Scientist: The site on this MmyB-like transcription regulator ligand binding domain mixes greasy and aromatic side chains with charged ones. How does a 73-residue minibinder cover the former while accommodating the latter?

The target sequence is MHHTGGPGWRITADTSGHMLLALYLRDVAGLTGAGSPAVSPVVPAVRTADPRQLTANVGGPSALRGEWEQWWADLVRDRPGNAAKLTPPSFSAFTGSPALQRLLQAHFGAAMSWSRARMAEYSKMAQEREAKGKAGLVRELVQDREMELGRAARSFELKLIELPLGEPRAWFVEPDRILMSQTLMDDETTFRSYVQPIVELVV

The starting binder is MSEDKLKFLRAFARVAKSIATGDYSDLEQFEKDIELVEKLVEEDEDGGMKKMVDAWLNNPKLRKSFLLEIPAR

Predicted complex (target, then binder):
Amino acid sequence: MHHTGGPGWRITADTSGHMLLALYLRDVAGLTGAGSPAVSPVVPAVRTADPRQLTANVGGPSALRGEWEQWWADLVRDRPGNAAKLTPPSFSAFTGSPALQRLLQAHFGAAMSWSRARMAEYSKMAQEREAKGKAGLVRELVQDREMELGRAARSFELKLIELPLGEPRAWFVEPDRILMSQTLMDDETTFRSYVQPIVELVV
Amino acid sequence: MSEDKLKFLRAFARVAKSIATGDYSDLEQFEKDIELVEKLVEEDEDGGMKKMVDAWLNNPKLRKSFLLEIPAR
């Protein structure tokens, strides 16, 4: 986790193990365009495995999509009471989402292995940004707005959630959360274009 | 976040999505959201709402990619 802040305000940048698992499962099941936000396919790409037989008696791919989308919504909104425990081999917390439960049972091991590799890559990327002094970009946005307004920033918290996504984009989920591709912060112009309007609103 | 900023973001997100996708199936809601955005922008003394609308209008890349998905209350 990386954060910056001032009196009364904080911006954090991190990745999410649970979102990584969910995105692996979206992509292995071929759930194209699923979720809100419908973020880009992950990189490195995940080879699809047709879920039709796996889910045939629990509503098939249609039920799977709906169940995954509900799980994604819960993860993206970071509601602690709604976070289901990922407990192999049964995943009993998912009995209310039986198609998703089947997907977890079949693919959790690969999803976990993939996610751990992505988290290790993110940690290295974050360390390199710290060494290069790139962490100051977000503080610059806040400081520039404070100067423009002639006052200190209001109290706010903003969470940047960086994910291994193929497009250099950001997605606003709640006013306090931005999902983005991990490489976006290395493209300063594009990063500013997505993040600056939110900063200008909340400061 | 203030209640007015949330109302702005929800209304603006719906407007931006309709424009980006060409989906005007609920024209009454679209027009109400435009009016609410305009009212809230006018009332916003700091100008942040206007800056977000202007950034969205002036950046074609942002218009295709800057789609907010904020649930209704």
């Amino acid at each position: 986790m990386h954060h910056t802040g001032g009196p009364g305000w904080r911006i954090t940048a991190d990745t999410s193990g649970h979102m990584l698992l969910a995105l692996y499962l979206r992509d292995v099941a071929g759930l194209t365009g699923a979720g809100s936000p419908a973020v880009s396919p992950v990189v490195p790409a995940v080879r699809t495995a047709d879920p039709r037989q796996l889910t045939a008696n629990v509503g098939g791919p249609s039920a799977l999509r709906g169940e995954w989308e509900q799980w994604w919504a819960d993860l993206v909104r970071d509601r602690p009471g709604n976070a289901a425990k990922l407990t192999p081999p049964s995943f009993s917390a998912f009995t209310g989402s039986p198609a998703l439960q089947r997907l977890l049972q079949a693919h959790f091991g690969a999803a976990m292995s993939w996610s751990r590799a992505r988290m290790a890559e993110y940690s290295k990327m974050a360390q390199e940004r710290e060494a290069k002094g790139k962490a100051g970009l977000v503080r610059e946005l806040v400081q520039d707005r404070e100067m423009e307004l002639g006052r200190a920033a209001r109290s706010f918290e903003l969470k940047l959630i960086e994910l291994p996504l193929g497009e250099p984009r950001a997605w606003f989920v709640e006013p306090d959360r931005i999902l983005m591709s991990q490489t976006l912060m290395d493209d300063e112009t594009t990063f500013r274009s997505y993040v600056q309007p939110i900063v200008e609103l909340v400061v | 976040m203030s209640e007015d900023k949330l109302k702005f973001l929800r209304a603006f997100a719906r407007v931006a999505k309709s424009i980006a996708t060409g989906d005007y199936s609920d024209l009454e809601q679209f027009e109400k959201d435009i009016e609410l955005v305009e009212k809230l922008v006018e009332e916003d003394e700091d100008g942040g709402m206007k800056k977000m609308v202007d950034a969205w209008l002036n950046n074609p890349k942002l218009r295709k990619s800057f789609l907010l998905e904020i649930p209704a209350r």

Colleague: Structures and outcomes here are computed, not measured, with each mutation's effect inferred from how a model rates the interface. Every candidate is compared with the parent, the best binder so far.

Scientist: What do G48K and S65V do together?

Colleague: Predicted affinity falls sharply, and no reliable pose emerges. In the parent, Gly48 of helix 3 grazes target Arg145, Glu200 and Leu201, while Ser65 of helix 4 hydrogen-bonds to target Arg169. Lysine may crowd the first spot, and valine lacks serine's hydroxyl, but their effects cannot be separated.

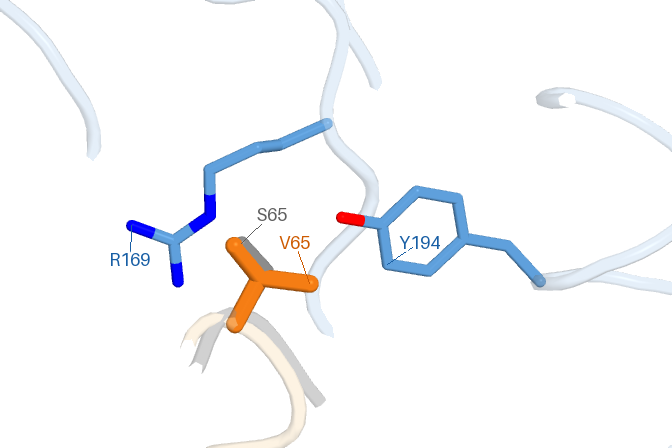
S65V on the parent's pose near target Arg169 and Tyr194, with old side chains gray, new ones orange and target residues blue. Throughout, dashed lines are the polar contacts of just the one model drawn; the description keeps to bonds found in a majority of the models.

Scientist: And E35K, in helix 2?

Colleague: Predicted affinity rises, making this the parent. Neither side chain steadily touches the target. A salt bridge appears between binder Arg10 and target Glu174, so the effect may be indirect.

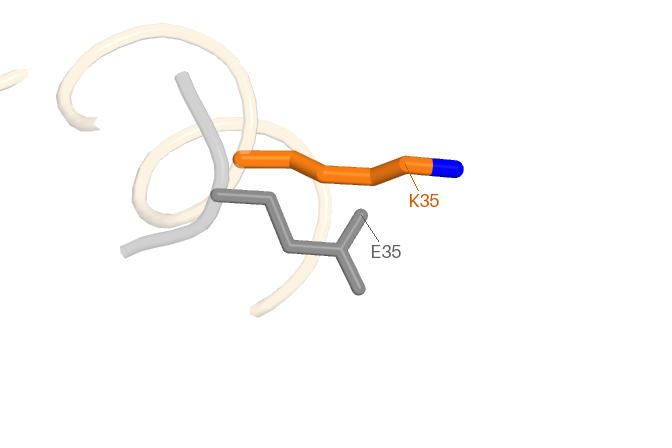
E35K, with no target residue close enough to draw.

Scientist: What about E69Q, in the loop after helix 4?

Colleague: It is predicted to impair binding. Glutamate rests against target Ser36, whereas glutamine hydrogen-bonds to it and touches target Pro37. Those contacts don't explain the loss. Glu69 stays.

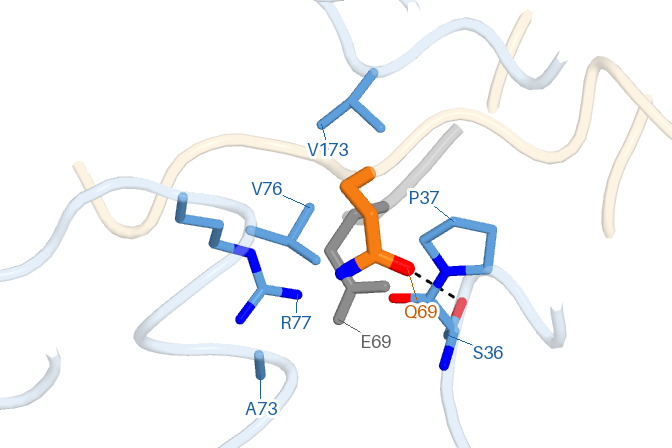
E69Q beside target Ser36, Pro37 and Arg77.

Scientist: How does S65E fare?

Colleague: Predicted affinity is essentially unchanged, so the parent stands. Serine lies against target Tyr194. Glutamate hydrogen-bonds to that tyrosine and forms a salt bridge with target Arg169, but nearby target Glu167 may repel it, offsetting the gain.

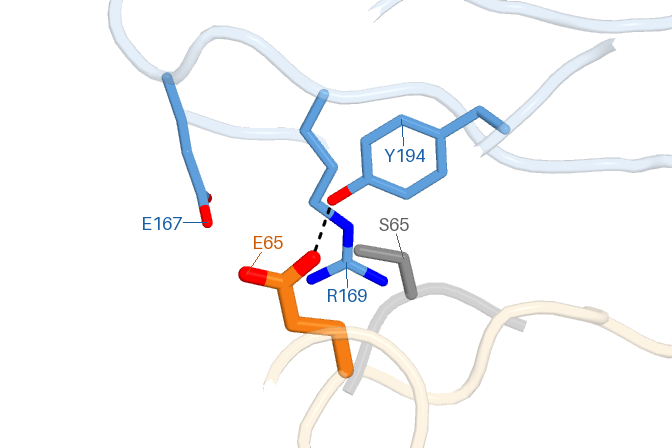
S65E near target Glu167, Arg169 and Tyr194, with the old binder laid onto the new pose.

Scientist: And the shorter acid, S65D?

Colleague: It is level with the parent by the score. Aspartate also pairs with target Arg169 and hydrogen-bonds to Tyr194. Perhaps these bonds only repay the cost of stripping water from a charge. Ser65 remains.

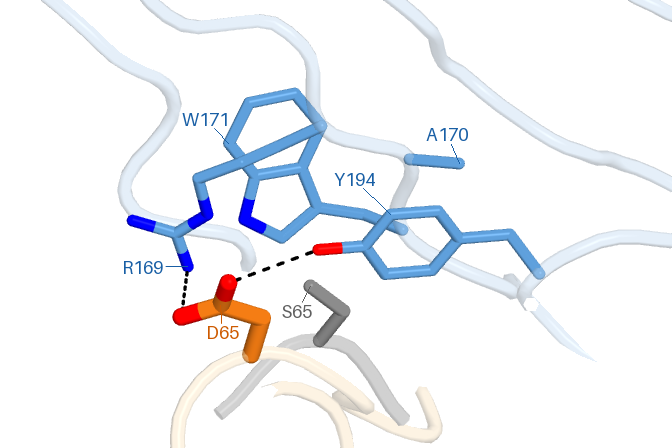
S65D near target Arg169, Trp171 and Tyr194.

Scientist: What happens with D46Q plus N59H?

Colleague: The pair is predicted to diminish binding greatly, leaving no trustworthy pose. The parent's Asp46, in a loop, forms salt bridges with target Arg151 and Arg154, while its Asn59 only brushes target Ser193. Losing the charge is a plausible cause, though histidine could contribute.

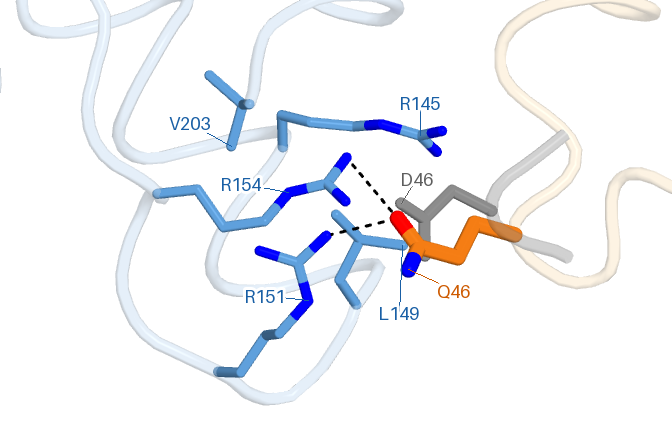
D46Q among target Arg145, Leu149, Arg151 and Arg154.

Scientist: What does L62F do in helix 4?

Colleague: It is predicted to improve binding and is carried forward. Leucine contacts target Tyr194, while phenylalanine also reaches Pro197 and Ile198, probably covering that hydrophobic patch more fully. Binder Asn59 gains a hydrogen bond to the backbone of target Ser193, although the bridge from binder Arg10 disappears.

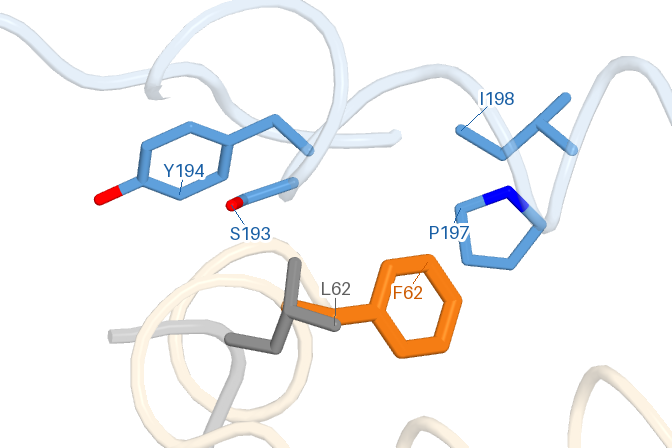
L62F against target Tyr194, Pro197 and Ile198.

Scientist: How about A13V with M52K?

Colleague: Predicted affinity is far lower, and the binder has no dependable placement. The parent's Met52, in helix 3, nestles against target Ile198 and Leu201, while Ala13 makes no steady contact. A charge on that greasy surface is the likelier problem, but neither mutation is isolated.

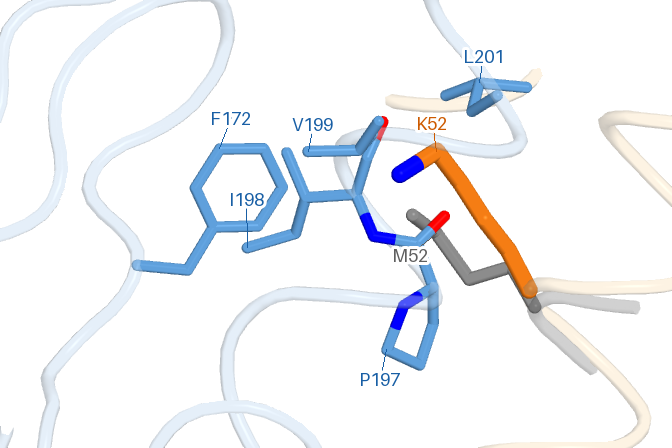
M52K on the parent's pose near target Phe172, Ile198 and Leu201.

Scientist: And F66N with E69D?

Colleague: That candidate is inferior by the score and is dropped. Binder Phe66 lies against target Phe172, whereas asparagine touches Trp171 instead. Aspartate at 69 keeps the hydrogen bond to target Ser36. The lost aromatic contact may matter most, though the shorter acid could share responsibility.

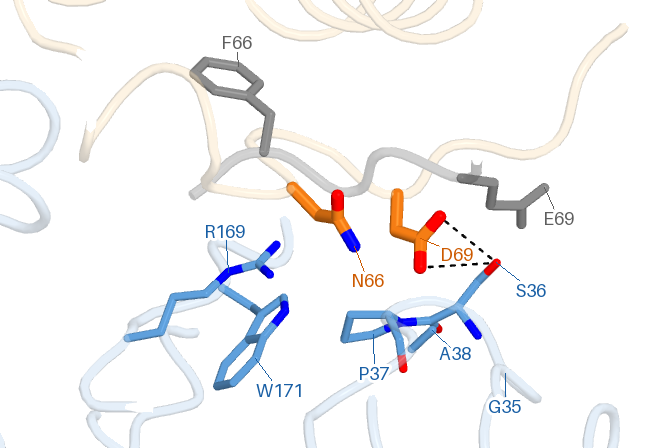
F66N and E69D near target Ser36, Pro37 and Trp171, with the old binder laid onto the new pose.

Scientist: What comes of G48S with L67M?

Colleague: Predicted affinity falls, so neither is kept. Serine adds hydrogen bonds to target Arg145 and the Glu200 backbone, and methionine touches target Pro37 just as leucine does. The new bonds don't explain the decline; even a small side chain at 48 might disturb the fit.

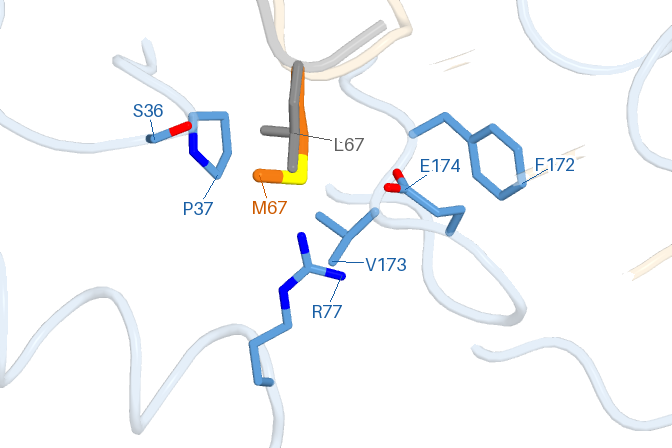
L67M near target Ser36, Pro37 and Phe172.

Scientist: What does S65E do in the present parent?

Colleague: Here predicted affinity falls steeply, and serine stays. In this parent, Ser65 makes a backbone-to-backbone hydrogen bond with target Phe172. Glutamate lacks that bond and leans on target Arg169 and Tyr194 without its earlier salt bridge. With binder Phe62 present, helix 4 may sit in a way that no longer accommodates the acid.

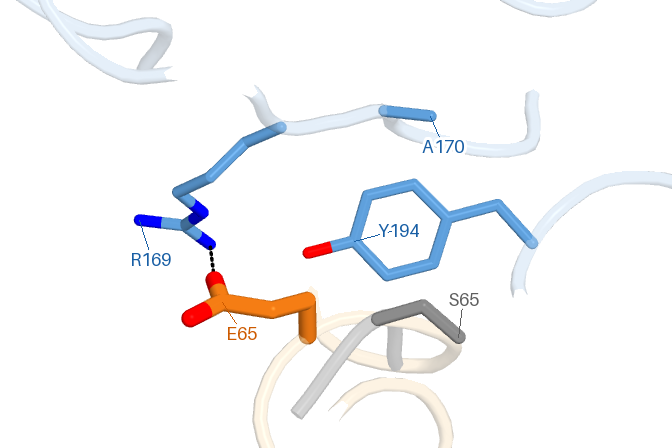
S65E near target Arg169, Ala170 and Tyr194, with the old binder laid onto the new pose.

Scientist: How do D46E and K64S fare together?

Colleague: They are predicted to boost binding, and both enter the parent. Glu46 preserves the salt bridges to target Arg151 and Arg154. Ser64 gives up lysine's bridge to target Glu167 but keeps a backbone hydrogen bond to target Arg169, and binder Leu67 gains one too. Longer reach at 46 or less positive charge beside Arg169 could each help.

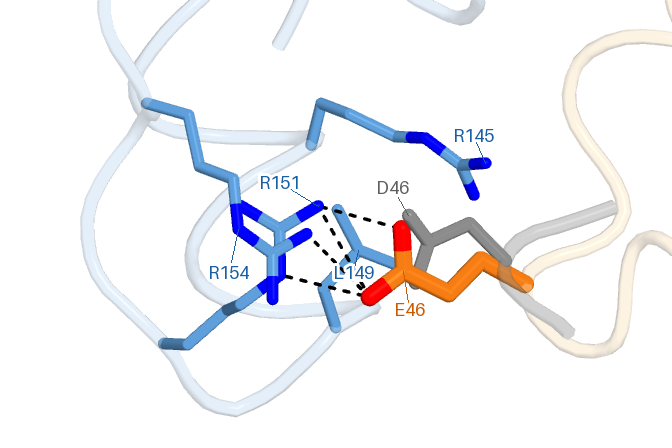
D46E among target Arg145, Leu149, Arg151 and Arg154.

Scientist: And A13E, in helix 1?

Colleague: Predicted affinity is lower, so alanine stays. It now rests against target Glu174, and glutamate puts a like charge there. Repulsion probably outweighs the restored bridge between binder Arg10 and that same target residue.

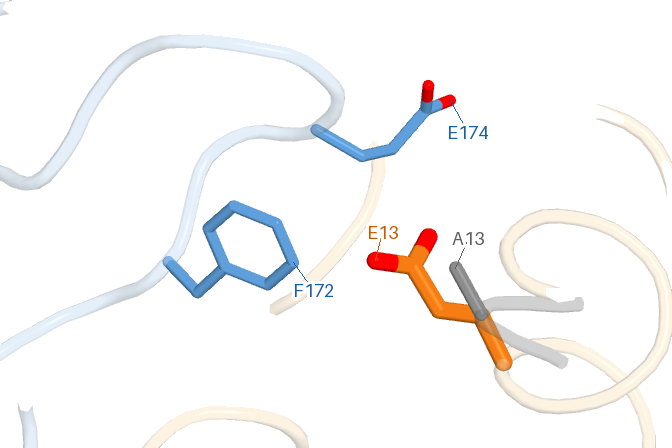
A13E near target Phe172 and Glu174.

Scientist: What about G48Y?

Colleague: It is predicted to impair binding severely, with no credible pose. Glycine sits close to target Arg145, Glu200 and Leu201, apparently leaving no room for a ring. That fits the declines in the lysine and serine candidates, though each carries a second mutation.

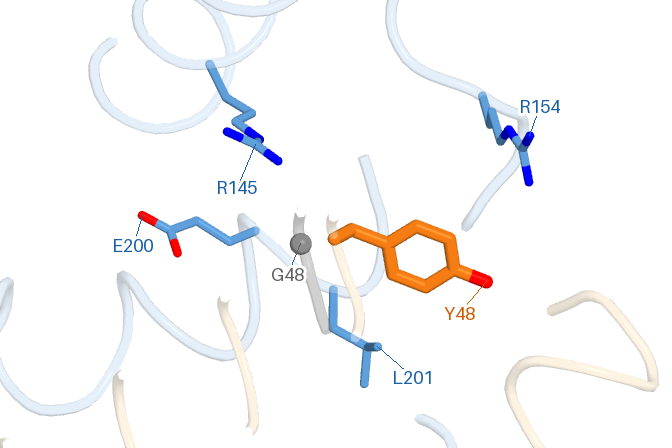
G48Y near target Arg145, Glu200 and Leu201.

Scientist: What does L68I do?

Colleague: Predicted affinity falls, and leucine is retained. In the binder's final loop, it contacts target Pro37 and Trp171 and hydrogen-bonds backbone to backbone with target Ala38. Isoleucine holds none of these steadily, perhaps because branching nearer the backbone changes the loop's shape.

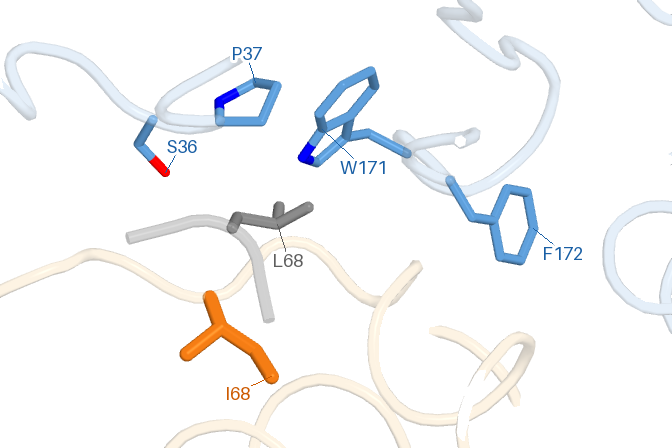
L68I near target Pro37, Trp171 and Phe172.

Scientist: And L9K, in helix 1?

Colleague: It is far inferior by the score, and the pose becomes uncertain. Binder Leu9 tucks against target Phe172, Pro175 and Leu201, where lysine would presumably bury an unpaired charge. Leucine stays.

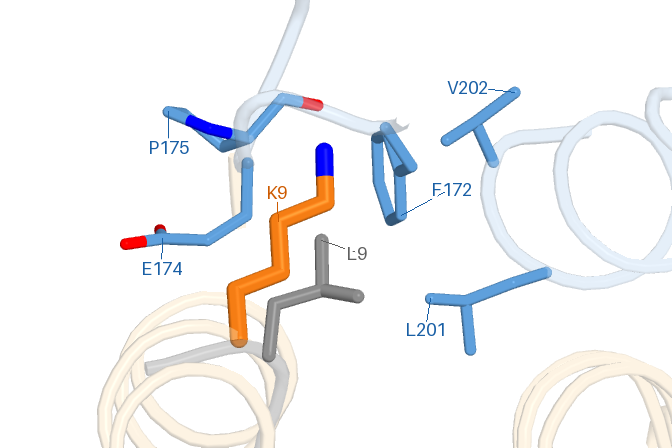
L9K on the parent's pose near target Phe172, Pro175 and Leu201.

Scientist: Which design is best overall?

Colleague: The one carrying E35K, L62F, D46E and K64S. Its predicted affinity is far higher than the starting binder's, and its interface is modelled with confidence.

Its sequence is MSEDKLKFLRAFARVAKSIATGDYSDLEQFEKDIKLVEKLVEEDEEGGMKKMVDAWLNNPKFRSSFLLEIPAR

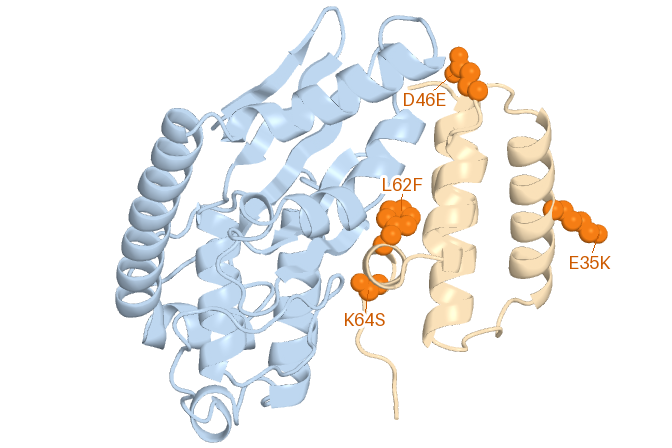
The final complex, with the target pale blue, the binder pale orange and side chains that differ from the start as orange spheres.

Scientist: So what does this target want from a binder?

Colleague: The predictions favor broad hydrophobic coverage: binder Leu9, Met52 and Phe66 against target Phe172, Pro175, Ile198 and Leu201, an aromatic ring at 62 over target Tyr194 and Pro197, and leucine at 68 by target Pro37 and Trp171. They favor an acid at 46 facing target Arg151 and Arg154, glycine at 48, serine at 65 and glutamate at 69, though the evidence for 46, 52 and 66 comes from paired mutations.

They disfavor charges in the hydrophobic patch, bulk at 48, isoleucine at 68 and an acid beside target Glu174. Extra hydrogen bonds alone need not raise predicted affinity, and a mutation tolerated in one parent can be costly in another.